Interviewer: The target is a DUF7344 domain-containing protein from Natronococcus.

Target sequence: MGSENYTVSVSHRSDEILSSLSNTQRRRVMLYLQQEGPASKSEIAHQLITWKYDSHSDEISDKAVKRVKMNLHHKHLPELKDAGLVEYDRRSEMVLVRDLPELAELCLDHCESADLPS

Starting minibinder: SRARALRADEFFAYRQLGAARFAELRERLRRVLRSELGEEYDANRERYGRRIEALIRDFERWLRQN

Predicted starting complex, target first:
Amino acid sequence: MGSENYTVSVSHRSDEILSSLSNTQRRRVMLYLQQEGPASKSEIAHQLITWKYDSHSDEISDKAVKRVKMNLHHKHLPELKDAGLVEYDRRSEMVLVRDLPELAELCLDHCESADLPS
Amino acid sequence: SRARALRADEFFAYRQLGAARFAELRERLRRVLRSELGEEYDANRERYGRRIEALIRDFERWLRQN
Repeated sequence: MGSENYTVSVSHRSDEILSSLSNTQRRRVMLYLQQEGPASKSEIAHQLITWKYDSHSDEISDKAVKRVKMNLHHKHLPELKDAGLVEYDRRSEMVLVRDLPELAELCLDHCESADLPS
Repeated sequence: SRARALRADEFFAYRQLGAARFAELRERLRRVLRSELGEEYDANRERYGRRIEALIRDFERWLRQN
């Protein structure tokens, strides 16, 4: 039974967290889950679609919806899971946020929410 | 509410970020990395610097699009 060097293990996790959260859509998934709690993949996709197209108010095509759902399912959720930031609860079929280390919280922080005085 | 989709400005408190605010975010990220990694951070300063800049660049790209 071996144990890993704590510093090496933290280094690999820090790298994965930074990489996974250097993407606006993945940050939006995390912030949605933090605010709304566990959510289905369909609920997350709907919110991402709304945010992606809200400034244009035009009819959203079926093709654009499918692309968002495919990217979420095949790319974003797996990357967040691999970074240890989310998990899938098979019983409820919900995605949920794991306890976040400080580094991840900073990557999700908005500069104004960490605010200077007005 | 959970039943209604939220607008980005309602959910994210994004404000226009100036160079000083990105400098502050860089420093906070460096401080946490140094605190958690110690000498490993110092030995890999350039790699973590690239990761931080990738994050900042993604923030900048989002702000320019909106």

Designer: All structures and binding effects here are computed predictions, not measurements.

Interviewer: What happens with A8→V/F11→L, in the binder's first helix?

Designer: A8 makes a backbone hydrogen bond to target D54, while F11 has no steady contact. The modelled interaction gets weaker. V8 rests on target W51 without that bond, and L11 only grazes target C111 and D115. The lost bond may matter, but the mutations aren't tested separately.

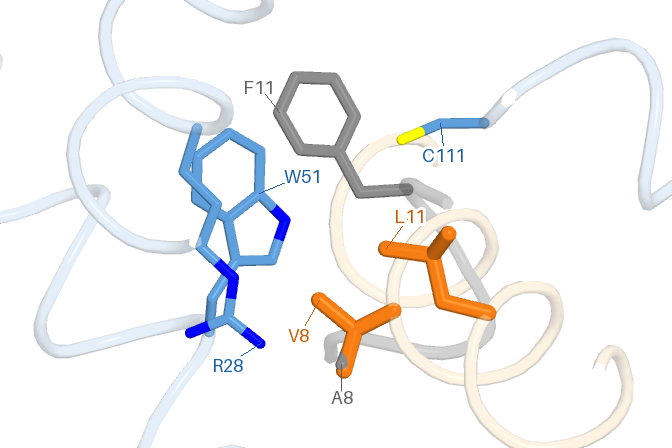
A8→V/F11→L near target R28, W51 and C111, with the old binder laid onto the new pose, old side chains gray, new ones orange and target residues blue. Throughout, dashed lines are the polar contacts of just the one model drawn; the description keeps to bonds found in a majority of the models.

Interviewer: And G18→I/R51→L?

Designer: Binder G18 has no steady contact, and R51, in the second helix, forms a salt bridge with target D15 and lies against target L18. Predicted binding strengthens, making this the current lead. The pose shifts: I18 reaches target L116, L51 covers target D15 and L18, and binder Y48 gains a hydrogen bond to D15. Added hydrophobic contact plausibly outweighs the lost salt bridge.

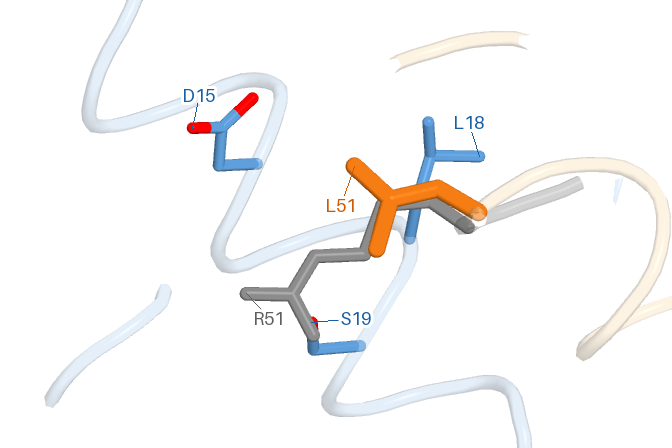
R51→L beside target D15, L18 and S19.

Interviewer: What about D58→H/W62→T, further along the second helix?

Designer: D58 sits against target S22 and N23, hydrogen bonds to T24 and forms a salt bridge with R27. W62 lies on target T24 and W51. The modelled interaction becomes much weaker, with no reliable placement of the binder. Disrupting the polar network or removing the large ring could each be responsible.

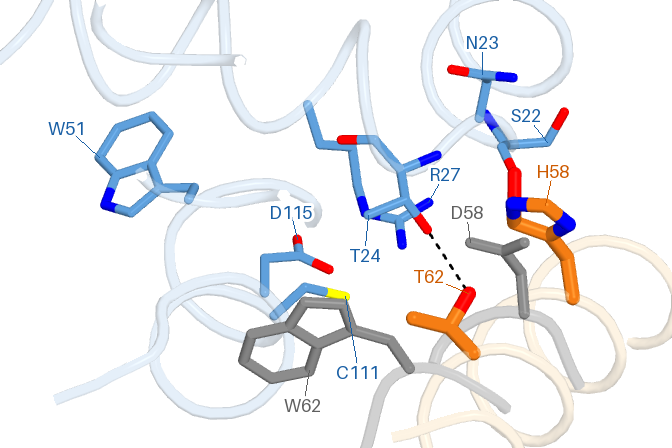
D58→H/W62→T with target S22, N23, T24, R27, W51, C111 and D115.

Interviewer: How does R47→Y/L55→V fare?

Designer: R47 pairs with the charge of target D15, while L55 touches target C107 and bonds through its backbone to S22. Predicted binding is far weaker. Y47 hydrogen bonds to D15, and V55 meets target L18, S22 and C107, but the salt bridge and backbone bond are gone, as is Y48's bond to D15. Valine's poorer fit in helices may also contribute.

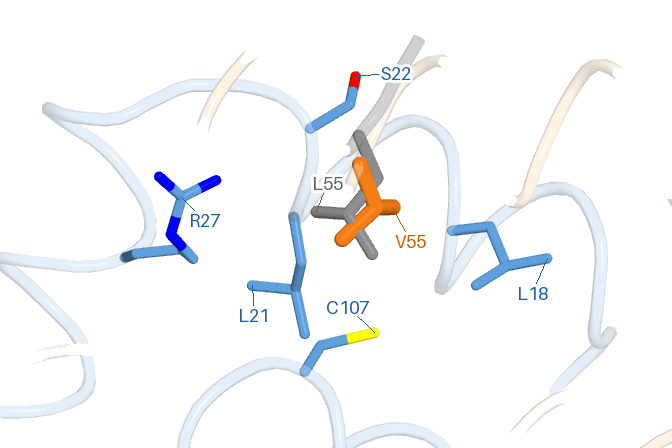
L55→V among target L18, L21, S22, R27 and C107.

Interviewer: Suppose the mutations are L51→R/A54→Q.

Designer: Binder L51 covers target D15 and L18, and A54 just brushes target S22. The modelled interaction weakens sharply, and no dependable complex emerges. Two long polar side chains may suit this stretch poorly, though the starting design accommodates R51, so arginine alone may not explain it.

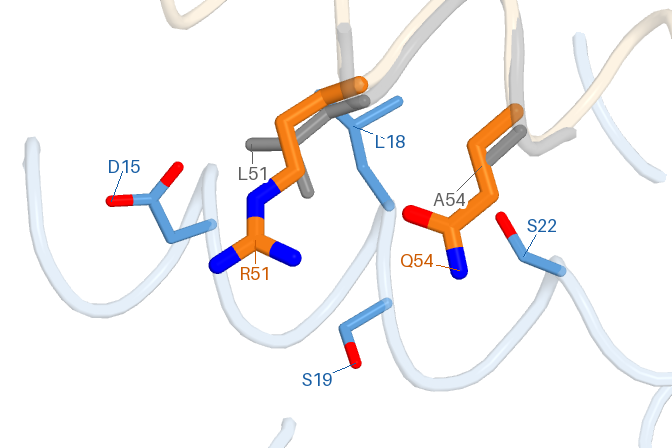
L51→R/A54→Q near target D15, L18, S19 and S22.

Interviewer: What does L17→F/L29→E do in the first helix?

Designer: L17 skims target P117, and L29 leans on target L106. Predicted binding falls steeply, leaving the binder's position uncertain. A charge facing a hydrophobic surface is a likely cost, although the bulkier F17 could share the blame.

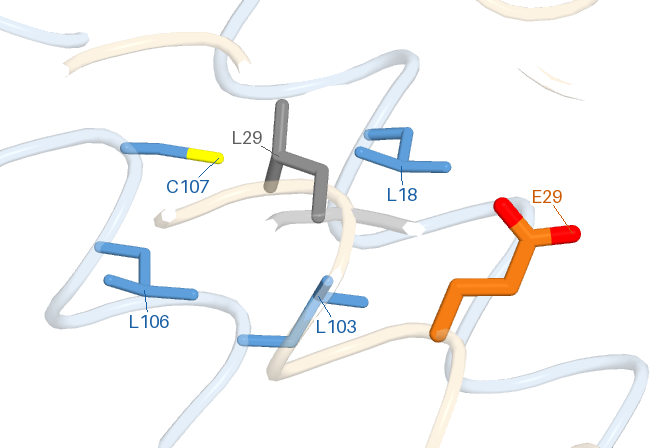
L29→E laid onto the earlier design's pose, with target L18, L103, L106 and C107.

Interviewer: And Y48→L by itself?

Designer: In the current lead, Y48 hydrogen bonds to target S11 and D15. The modelled interaction gets much weaker. L48 makes only glancing contact with target S14, D15 and L18, and binder E40 loses hold of S11. Leucine has no hydroxyl, and this design seems to depend on those polar links.

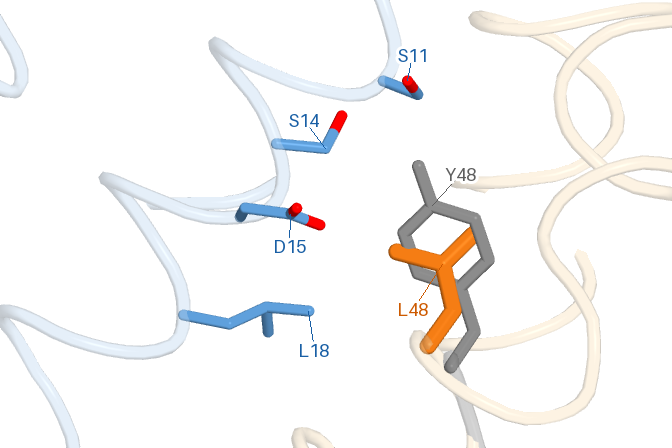
Y48→L beside target S11, S14, D15 and L18.

Interviewer: What about D58→N?

Designer: D58 holds the hydrogen bonds to target T24 and the salt bridge to R27. Predicted binding weakens greatly, and the binder finds no trustworthy pose. Asparagine keeps roughly the shape but drops the charge and turns an acceptor into a donor, which may suit R27 poorly. Without a reliable structure, that remains a guess.

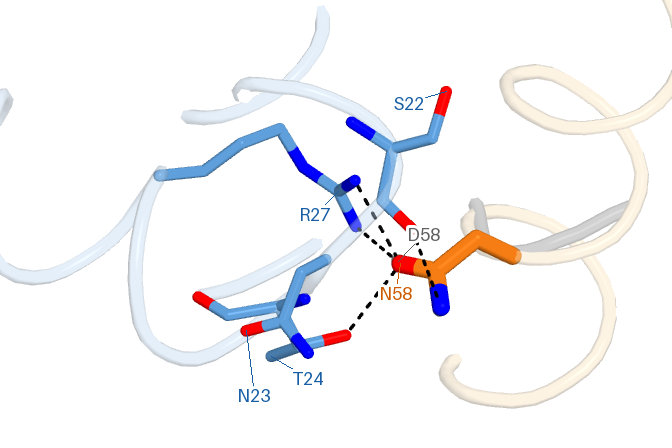
D58→N with target S22, N23, T24 and R27.

Interviewer: How does V32→I/D58→S come out?

Designer: V32 nestles against target E102, L103 and L106, while D58 engages target S22, N23, T24 and R27. The modelled interaction gets stronger, and this becomes the current lead. I32 keeps the same partners with a larger side chain. S58 still touches S22, hydrogen bonds to R27, and makes backbone bonds with T24 and R27. A charge is evidently not essential here, though either mutation could supply the gain.

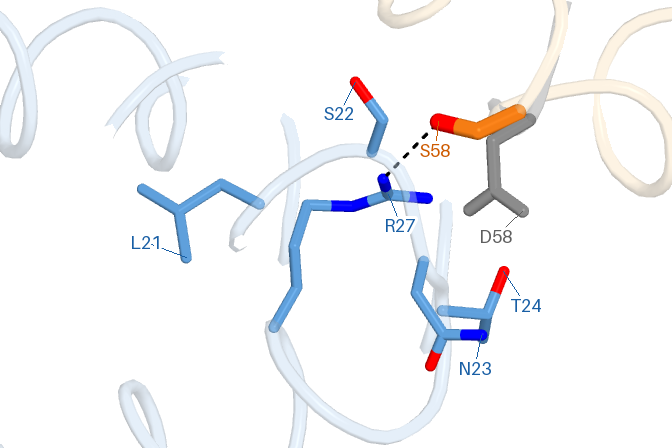
D58→S among target L21, S22, N23, T24 and R27.

Interviewer: And L33→F/S58→A?

Designer: L33 sits against target L18 and L103, and S58 bonds to target T24 and R27. Predicted binding is much weaker, with no credible arrangement of the pair. Phenylalanine may crowd the hydrophobic patch, and alanine lacks the hydroxyl that can engage R27.

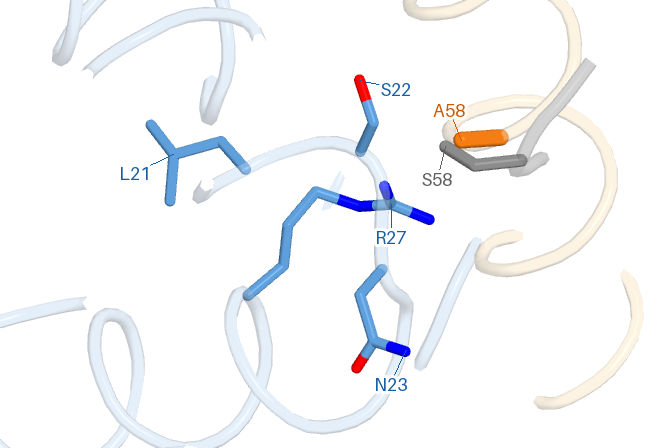
S58→A laid onto the earlier design's pose, with target L21, S22, N23 and R27.

Interviewer: What happens with L29→A?

Designer: L29 rests on target L106. The modelled interaction strengthens, so this is now the current lead. A29 scarcely reaches L106, while binder R61 gains contact with target D115 and L116. A small, uncharged side chain may let the helices settle better, but the local contacts don't explain the gain.

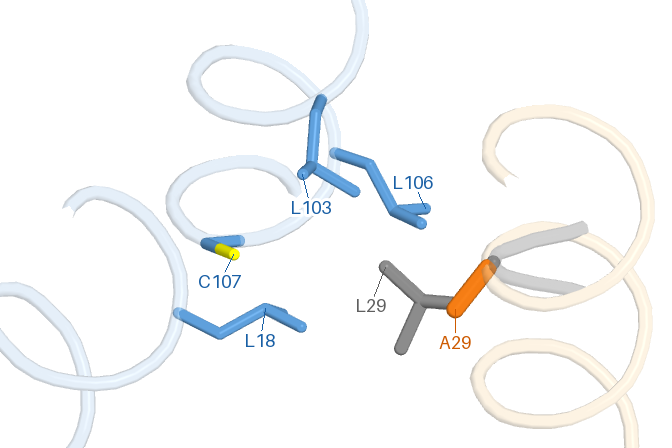
L29→A near target L18, L103, L106 and C107.

Interviewer: What about R45→E/Y48→L?

Designer: R45 has no lasting target contact, and Y48 hydrogen bonds to target D15. Predicted binding gets weaker. E45 stays clear of the target, and L48 only brushes target D15 and L18. Binder R28 also loses its salt bridge to target D109. The missing hydroxyl may contribute, but I can't exclude the charge reversal.

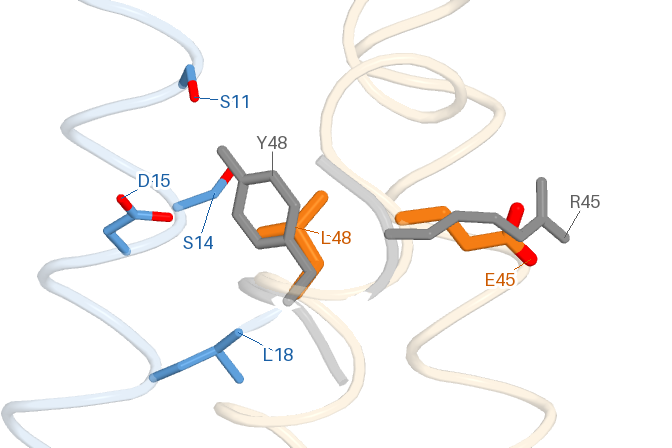
R45→E/Y48→L with target S11, S14, D15 and L18.

Interviewer: And F59→S, in the second helix?

Designer: F59 lies against target R27 and A114. The result is a stronger modelled interaction and a new current lead. S59 hydrogen bonds to target D115. In the first helix, Y14 bonds to the backbone of target S113, and I18 meets S113 and A114. Removing the ring probably lets this end of the target fit against both helices.

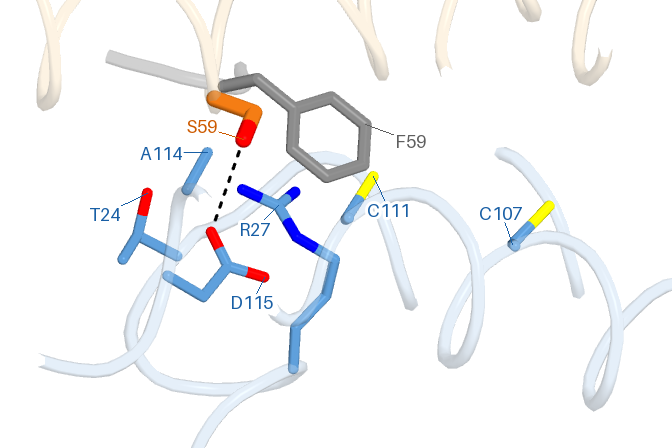
F59→S among target T24, R27, C107, C111, A114 and D115.

Interviewer: What if I18→G restores the original residue?

Designer: Binder I18 contacts target S113 and A114. Predicted binding weakens. Glycine makes no steady contact, and the binder also loses the links from R21 to target D109, F22 to C111 and S59 to D115. Isoleucine seems to brace this region, and glycine may also loosen the helix.

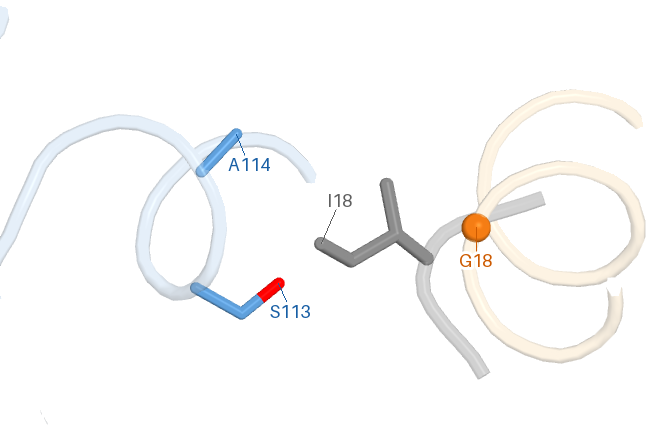
I18→G beside target S113 and A114.

Interviewer: And S58→D?

Designer: S58 touches target S22 and bonds to T24 and R27. The modelled interaction is essentially unchanged, so the current lead keeps serine. D58 regains its salt bridge to R27 and its side-chain bond to T24, while binder W62 loses contact with target R28. Either residue appears able to serve this polar site.

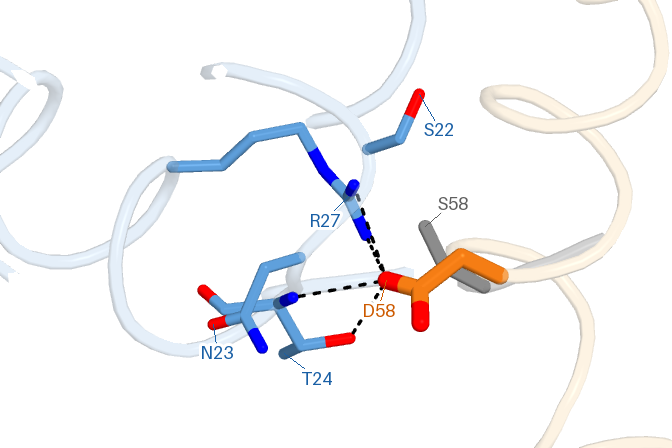
S58→D with target S22, N23, T24 and R27.

Interviewer: How about the combination Y48→L/S58→D?

Designer: Y48 now hydrogen bonds to target S11, and S58 engages target S22, T24 and R27. Predicted binding stays about level, and the current lead stands. L48 lightly touches target S14, D15 and L18, while D58 rebuilds its polar network. Tyrosine's value therefore seems to depend on context. Here it has no bond to D15 to lose, which may explain the tolerance.

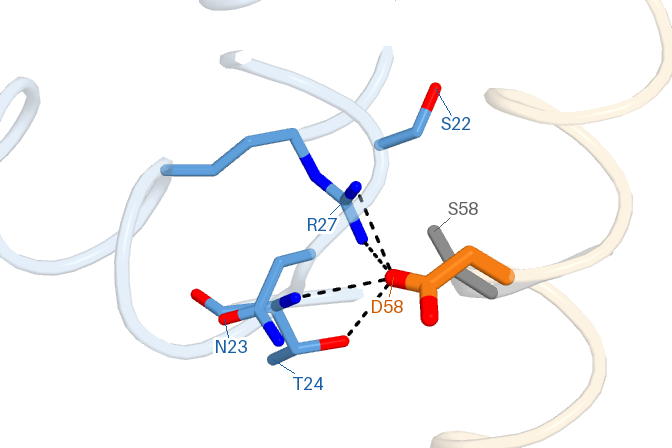
S58→D, in the design also carrying Y48→L, near target S22, N23, T24 and R27.

Interviewer: What does E24→N/L25→F do?

Designer: E24 lies against target H110, and L25 contacts target L106, C107 and H110. The modelled interaction gets weaker. N24 loses its contact, and F25 keeps leucine's partners, but binder Y14 and I18 come away from target S113 and A114. The larger ring may displace the first helix, though its effect isn't isolated.

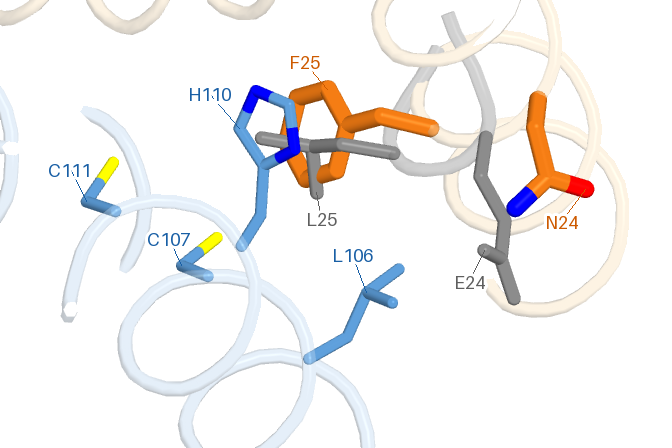
E24→N/L25→F beside target L106, C107, H110 and C111.

Interviewer: Which design is best overall?

Designer: The one carrying G18→I/L29→A/V32→I/R51→L/D58→S/F59→S. Its modelled interaction is far stronger than the starting design's, and its interface is predicted with confidence.

Final sequence: SRARALRADEFFAYRQLIAARFAELRERARRILRSELGEEYDANRERYGRLIEALIRSSERWLRQN

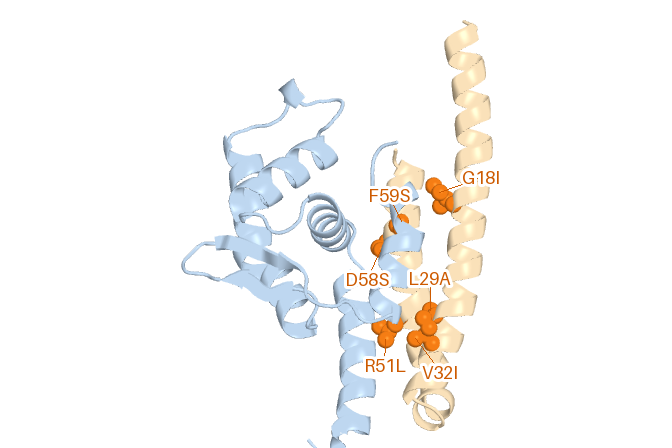
The final complex, with the target pale blue, the binder pale orange and side chains that differ from the start shown as orange spheres.

Interviewer: So what does this target want from a binder?

Designer: The predictions favor aliphatic side chains on its hydrophobic surface: binder L25 and I32 around target L106, L51, I52 and L55 around target L18, and I18 against target S113 and A114. Position 29 does better with alanine than leucine.

Around that surface, they favor matched polar partners: serine or aspartate at binder position 58 for target T24 and R27, serine at 59 for D115, R47 for D15 and R21 for D109. Binder W62 covers target T24 and R28, and Y48 is worth keeping, especially where it reaches D15.

They argue against glycine at binder position 18, asparagine at 58 and a return to phenylalanine at 59. Glutamate at 29, phenylalanine at 25 or 33, and valine at 55 also look risky, though each appears only alongside another mutation.